# A nanobody against a Luteibacter universal stress protein

The target was a universal stress protein from Luteibacter, or possibly one domain of it. Its site was mostly helical, with many arginines surrounding a few nonpolar side chains.

Target sequence: MFHHLLVATGSHPRSFRAVCAGLRLAWCTGIPVTILFVVDVSPSGGPASQGSSRDAIAAGERLFARARRIAASLRIGCTCRYGFGSDADSVIAEAMATQDCDLLVLPPPPITKPAAREAGCDV

Starting nanobody: EVKLVESGGGLVQPGGSLRLSCAASGSTSDIDEMGWYRQTPGKQRDLVADILDDGFAVYGDSVKGRFTISRDNTKNTVYLQMNSLKPEDTAVYYCYGYTDDGDEYWGQGTQVTVSS

The two are predicted to dock like this:
């Protein structure tokens, strides 16, 4: 029995599709969802890396506004969080533990075998 | 770049119907969300309806049961069928859309007036 869904997303082109899939799943199952926007903070850009983080947060705020609108209409409990790090898998794993999430939804195209299947969810 | 063009607004009597259309031009096939907001003078914008590229739709509370949003992905066009119109539905209706890279686009708006 799942009790808390995590949706991992970011600034890449297909990021909102994962959000929509997660919101639909949360709506169908009646469980709350946390939307995690992953921000890459790799130090390769030096001081411009801070500027890249601000751009990513701006993109994240726009995505969160879209998600909250849908969640409100569907009356879904929806929490929006940023995760910062240089390794998305590590950021996601930490958020799953911190938010006590037991179901993960990822964007479909970058993953041929989504982590949600390994976590026992068929989406 | 995407441009959204609304059509179908106008004047209608209470209890009447209108059908709004919004066509995306210059677009790729990557528009993942489209929908409608409306704004009455002196009030904030209200969500009317939102539809994803797989047809999943949500509605604002005030229009649920009276309005139906639908979408033709081959034409990148969204439709809003507005039935049982009330004077409270009088507003400028704005089409919006998002590409899957997160870019936001808005139409210029079309006036709907419901007057007895």
């Amino acid at each position: 029995m799942f009790h808390h869904l995590l949706v991992a997303t970011g600034s890449h082109p297909r990021s909102f599709r994962a959000v929509c899939a997660g919101l639909r799943l949360a709506w169908c199952t009646g469980i709350p969802v946390t939307i995690l926007f992953v921000v890459d903070v790799s130090p390769s850009g030096g001081p411009a890396s801070q500027g890249s983080s601000r751009d990513a947060i701006a993109a994240g705020e726009r995505l969160f506004a879209r998600a909250r609108r849908i969640a409100a209409s569907l009356r879904i409990g929806c929490t929006c969080r940023y995760g910062f790090g240089s390794d998305a898998d590590s950021v996601i794993a930490e958020a799953m533990a911190t938010q006590d999430c037991d179901l993960l939804v990822l964007p479909p195209p970058p993953i041929t075998k989504p982590a949600a299947r390994e976590a026992g969810c068929d989406v | 770049e995407v441009k959204l063009v609304e059509s179908g607004g106008g004047l209608v009597q209470p209890g009447g119907s209108l059908r709004l259309s919004c066509a995306a031009s210059g677009s790729t096939s990557d528009i993942d969300e489209m929908g409608w907001y409306r704004q009455t003078p002196g009030k904030q914008r209200d969500l009317v309806a939102d539809i994803l590229d797989d047809g999943f739709a949500v509605y604002g509370d005030s229009v649920k049961g009276r309005f139906t949003i639908s979408r033709d992905n081959t034409k990148n066009t969204v439709y809003l069928q507005m039935n049982s119109l009330k004077p409270e539905d009088t507003a400028v209706y704005y089409c919006y859309g998002y590409t899957d890279d997160g870019d936001e686009y808005w139409g210029q708006g079309t006036q709907v007036t419901v007057s007895s």

Numbering is sequential along each chain and follows no antibody scheme. All structures and binding outcomes here came from computation, and none was measured. Each candidate was made from the working design, the best so far, and compared with it. Mutations always refer to the binder.

## The region around target R66 and R69

Following D50Q, the binder was predicted to bind more weakly. In CDR2, D50 had formed a salt bridge with target R69. Glutamine can hydrogen-bond but has no charge, so the lost pairing was a plausible cause, although the candidate could not be placed reliably on the target. D50 stayed.

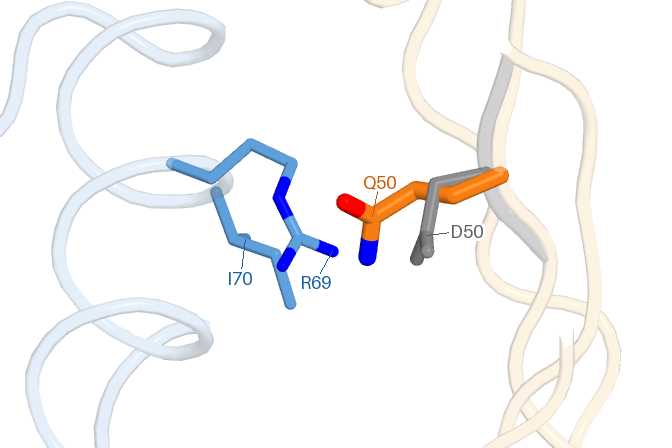
D50Q near target R69 and I70, with the old side chain gray, the new one orange and target residues blue. Each close-up shows one of several predicted models, with close polar atoms joined by dashes; the text follows the consensus of the predictions, so the two can differ.

E33R likely disfavored complex formation, and by a wide margin. E33, in CDR1, had rested against target F16 and paired with target R66 and R69. No dependable pose emerged, but a positive charge facing those arginines would probably trade attraction for repulsion. The mutation was dropped.

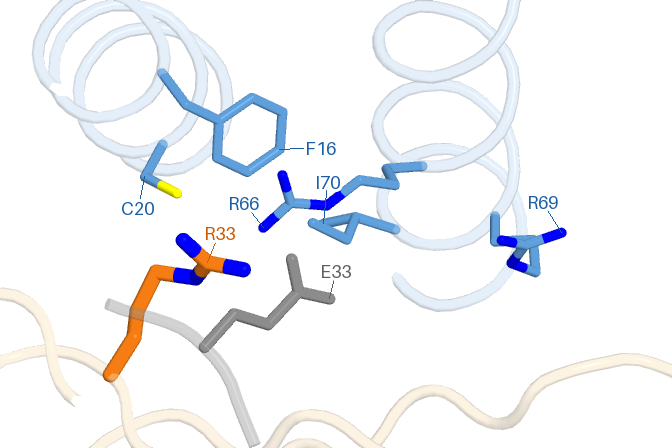
E33R with target F16, R66 and R69.

The Y59L form of the binder was predicted to grip the target about as tightly. CDR2's Y59 had made a backbone hydrogen bond to target S73, whereas leucine kept no lasting contact. That bond seemed dispensable, but with nothing gained the working design stood.

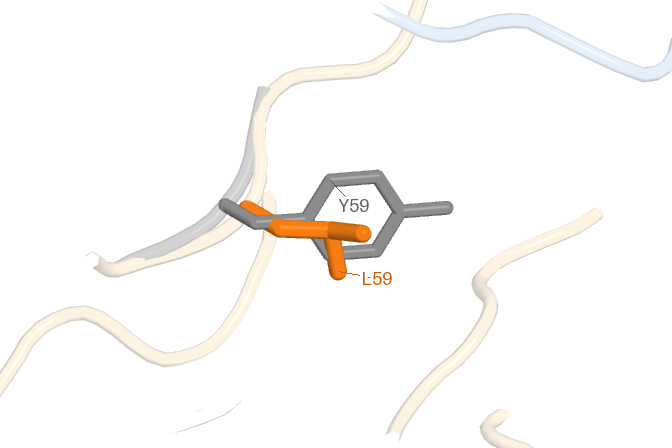
Y59L, with no target residue near enough to be drawn.

Introducing D32N+V58P+G102D gave a predicted decline in binding, and the set was discarded. Binder D32 had paired with target R66, V58 had nestled against target I70, S73 and L74, and G102 had grazed target R62 and R66. Losing a charge or constraining the backbone with proline could each have hurt, but the pose was uncertain and no mutation could be singled out.

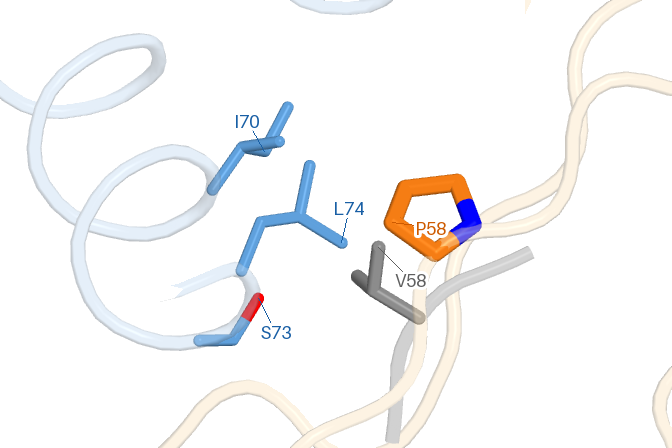
V58P with target I70, S73 and L74.

## CDR3 and the CDR2 packing surface

For Y96N, predicted binding held roughly level. This CDR3 tyrosine had only brushed target R69, and asparagine made no persistent contact, so the ring apparently contributed little. The mutation was not kept.

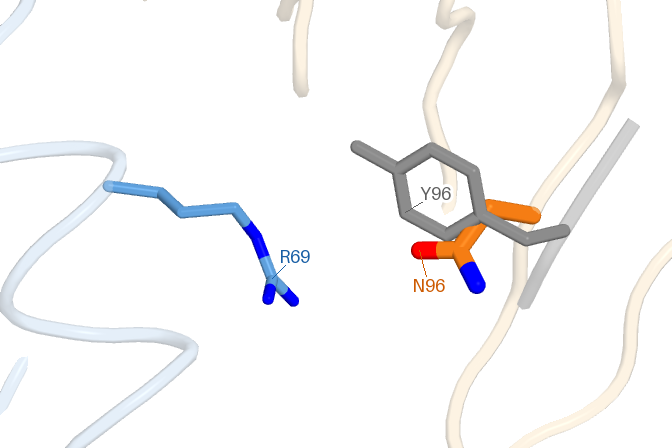
Y96N beside target R69.

Following V58F, the binder was expected to bind about as strongly as before. The pose shifted, taking position 58 from target I70, S73 and L74 to target C20 and R24. Binder D101 gained a backbone hydrogen bond to target R62, while Y59 lost its bond to target S73. One arrangement seemed to have been traded for an equivalent one, and valine remained.

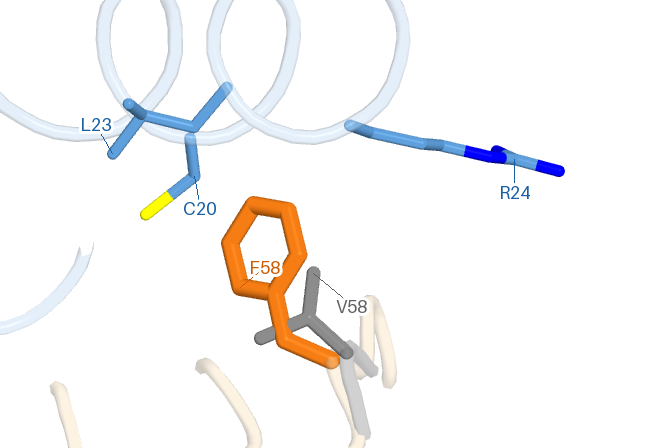
V58F with target C20, L23 and R24.

D100I likely left complex formation about unchanged. CDR3's D100 had lain against target P13 and shared a backbone-to-backbone hydrogen bond with target R14. Isoleucine preserved that bond and leaned on R14 instead. A main-chain bond needs no particular side chain, which may explain the tolerance. D100 was retained.

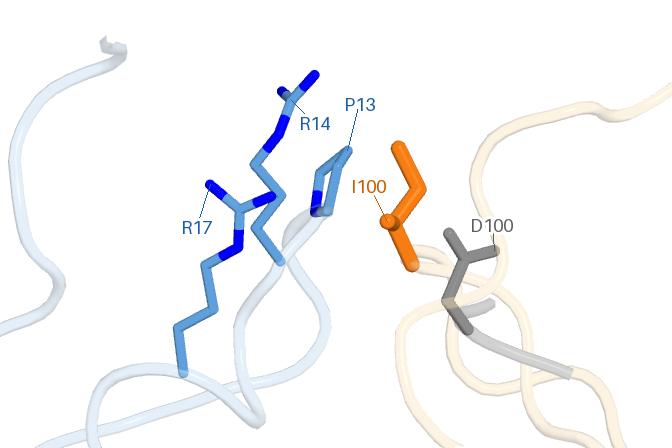
D100I with target P13, R14 and R17.

## CDR2 along target R17, C20 and R24

The G55D+V58M+E104P form was predicted to grip the target more tightly, and it became the working design. G55 had made no regular contact, but D55 formed a salt bridge with target R24. M58 covered target I70 and L74, as valine had, and position 104 stayed clear of the target. Elsewhere, binder Y98 settled against target R69, D101 gained a backbone hydrogen bond to target R62, and Y59 lost its bond to target S73. Added negative charge suited this basic site, but the credit could not be divided among the mutations.

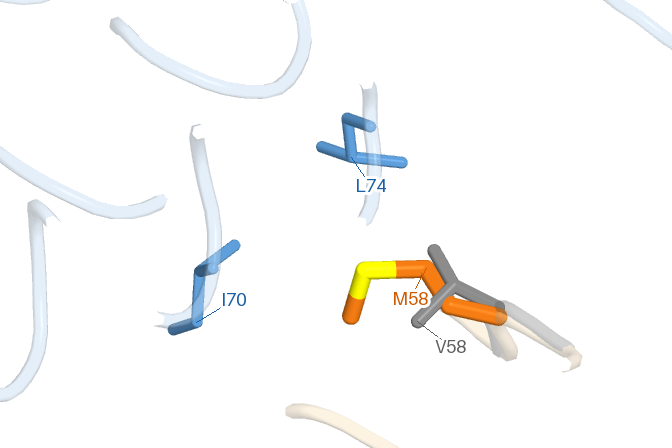
V58M with target I70 and L74.

Introducing D53I brought a predicted improvement in binding, and it was carried forward. Aspartate had formed a salt bridge with target R17. Isoleucine packed against that arginine instead, and binder D54 gained a backbone hydrogen bond to target R24. Arginine has a hydrocarbon stem beneath its charged tip, and covering it may be worth more than a salt bridge that competes with water.

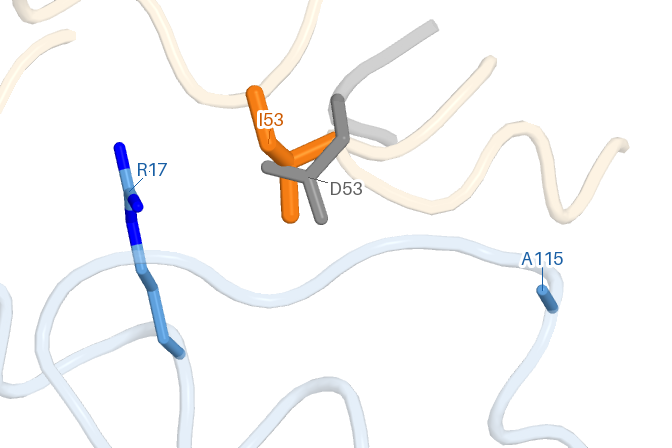
D53I with target R17 and A115.

With L52N, predicted binding worsened sharply. This CDR2 leucine had sat against target C20, and its replacement yielded no trustworthy pose. A polar amide was probably a poor cover for the largely nonpolar cysteine. Leucine stayed.

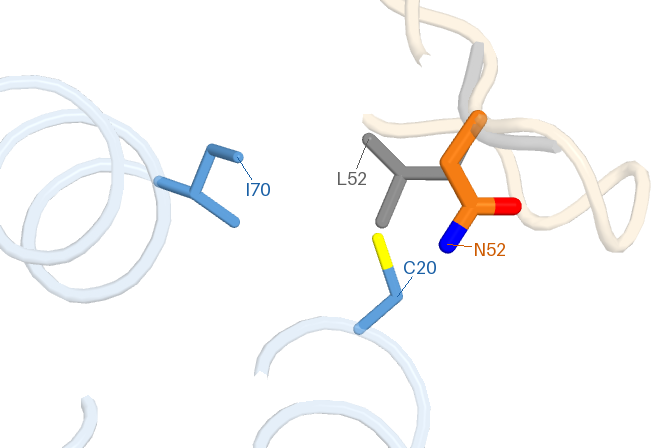
L52N with target C20 and I70.

## The CDR3 tip and the CDR2 face

Following G102Q, the binder was predicted to bind about as strongly as before. Where glycine had skimmed target R62 and R66, glutamine hydrogen-bonded to target S15 and R66 and pressed against R62 and L63. Binder D103 also gained a salt bridge with target R62. These additions brought no clear benefit, perhaps because ordering and dehydrating polar groups has a cost. The working design was unchanged.

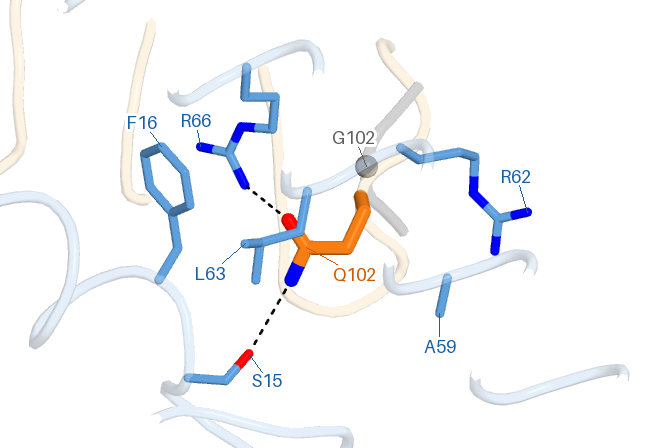
G102Q with target S15, R62, L63 and R66.

D50Q+L52N+Y59L likely disfavored complex formation severely and was rejected. In a shifted pose, Q50 lost the salt bridge to target R69 and merely brushed C20, N52 still met target C20, and L59 grazed target W27 and L74 instead of S73. Framework residues Y37 and L47 gained contacts, but binder E33 lost its pairing with target R69, and D54 its bonds to target R24. The result agreed with the earlier losses from D50Q and L52N alone.

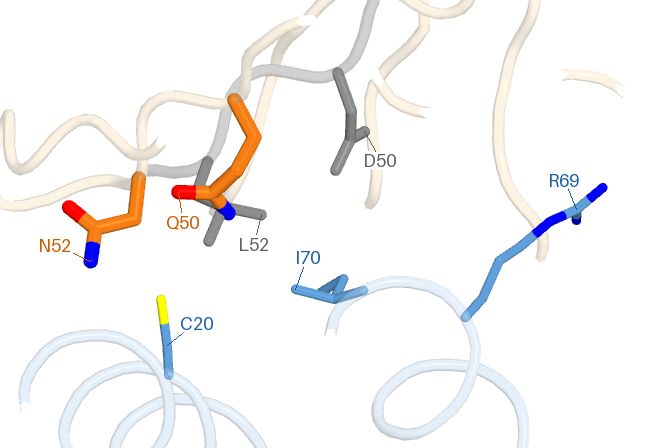
L52N and D50Q with target C20, R69 and I70.

The I53T+F56H+D101N form was expected to grip the target about as tightly, and it was not adopted. T53 hardly reached target R17, H56 kept phenylalanine's contact with target R24 but lost W27 and L74, and N101 preserved the backbone bond to target R62. The pose moved, and binder D54 lost its bonds to target R24. New framework contacts, from Y37 to target R69 and from L47 to target S73 and L74, may have compensated.

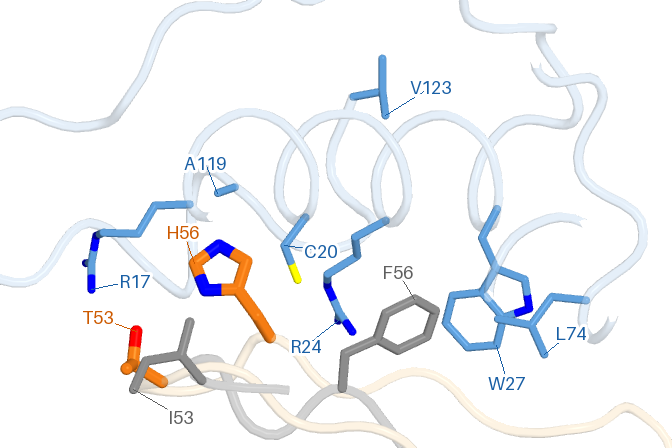
F56H and I53T with target R17, R24, W27 and L74.

Introducing I53D+M58Q+Y98E caused a steep predicted decline in binding, so it was set aside. I53 had covered target R17, and M58 had covered target I70, S73 and L74. CDR3's Y98 had packed against target R66 and R69 while hydrogen-bonding to R69. The candidate had no reliable pose. Reversing the helpful D53I probably contributed, and the other mutations may have weakened packing further.

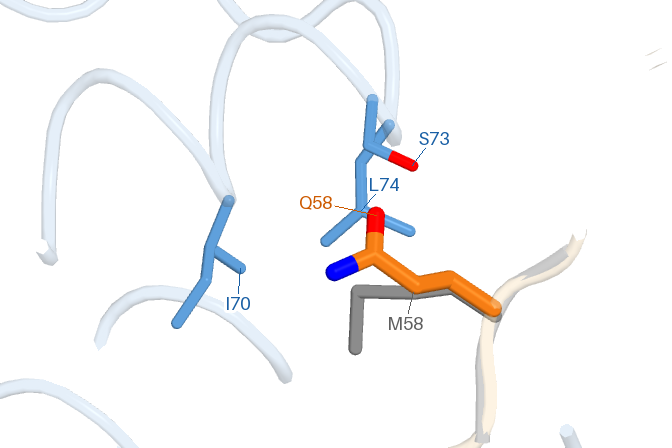
M58Q with target I70, S73 and L74.

## The surface from target R62 to L74

For D32S+D55R+Y98A, predicted binding fell heavily, and the set was discarded. It removed the charge that paired with target R66 and the ring that lay against target R66 and R69. Binder D55 no longer had a stable contact by this stage, but arginine there added positive charge near a basic surface. The pose was unresolved, and the individual effects could not be separated.

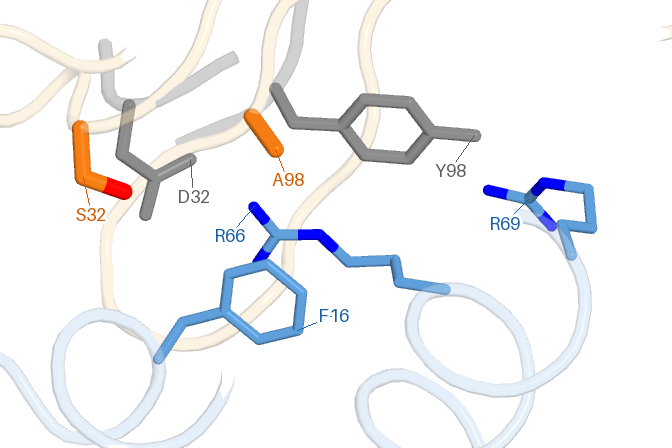
D32S and Y98A with target F16, R66 and R69.

Following G102V, the binder was predicted to bind much more weakly. Valine packed against target R62, which glycine had only skimmed, but backbone hydrogen bonds from binder D54 to target R24 and from D101 to target R62 disappeared. Since the larger glutamine had been tolerated, size alone was an unlikely cause. Valine's branching next to the backbone may have strained the loop. Glycine stayed.

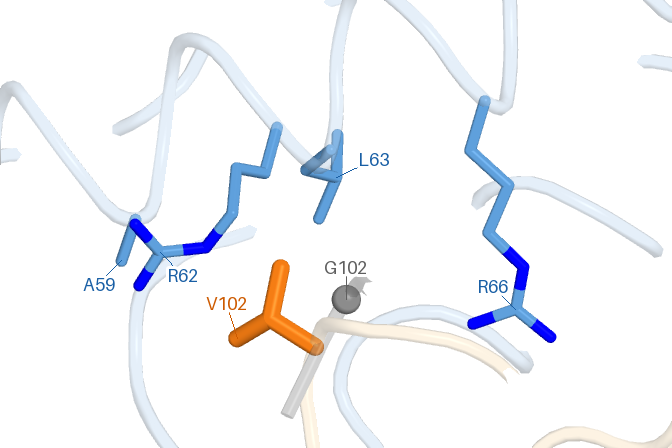
G102V with target R62, L63 and R66.

M58Y likely favored complex formation and was kept. Tyrosine packed against the same target residues as methionine: I70, S73 and L74. A broad ring might cover them better, but phenylalanine had brought no gain in the starting design, so the hydroxyl or the intervening mutations may have mattered. The contacts alone did not explain the improvement.

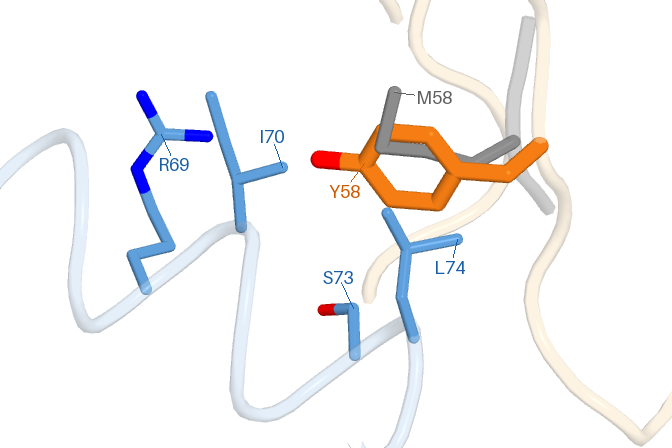
M58Y with target R69, I70, S73 and L74.

## What this target wants from a binder

The best design carried D53I+G55D+V58Y+E104P relative to the start. It was predicted to bind far better, with a confidently modelled interface.

Final nanobody: EVKLVESGGGLVQPGGSLRLSCAASGSTSDIDEMGWYRQTPGKQRDLVADILIDDFAYYGDSVKGRFTISRDNTKNTVYLQMNSLKPEDTAVYYCYGYTDDGDPYWGQGTQVTVSS

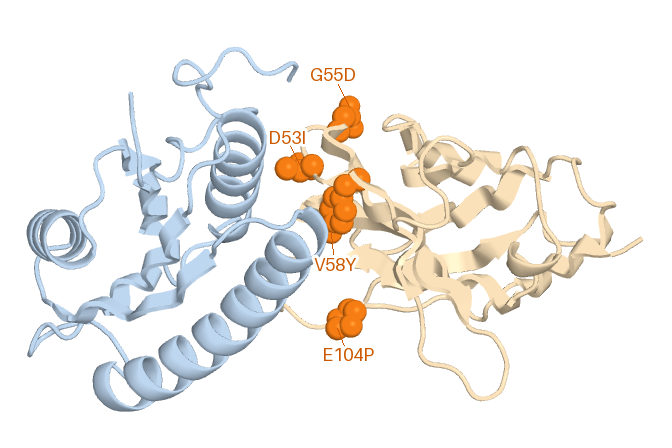
The final complex, with the target pale blue, the binder pale orange and side chains that differ from the start as orange spheres.

The predictions favored acidic binder residues facing the target's arginines, most clearly E33 against R66 and R69, and D50 against R69. Binder D32, D54 and D61 also paired with target R66, R24 and R75, respectively, though none was tested alone.

They equally favored close packing: binder L52 on target C20, I53 on target R17 and C20, and Y58 on target I70, S73 and L74. Not every arginine needed an acid, as I53 showed. Binder Y98 on target R66 and R69 looked worth preserving, although it was only changed in combinations, while F56 on target R24, W27 and L74 seemed more replaceable. Binder positions 59, 96 and 100 tolerated the substitutions tried, and 102 accepted glycine or glutamine.

The predictions argued against a positive charge at binder position 33, loss of the acid at 50, a polar amide at 52 and valine at 102. They favored keeping the charge pairs around target R69 intact and refining the CDR2 packing beside them.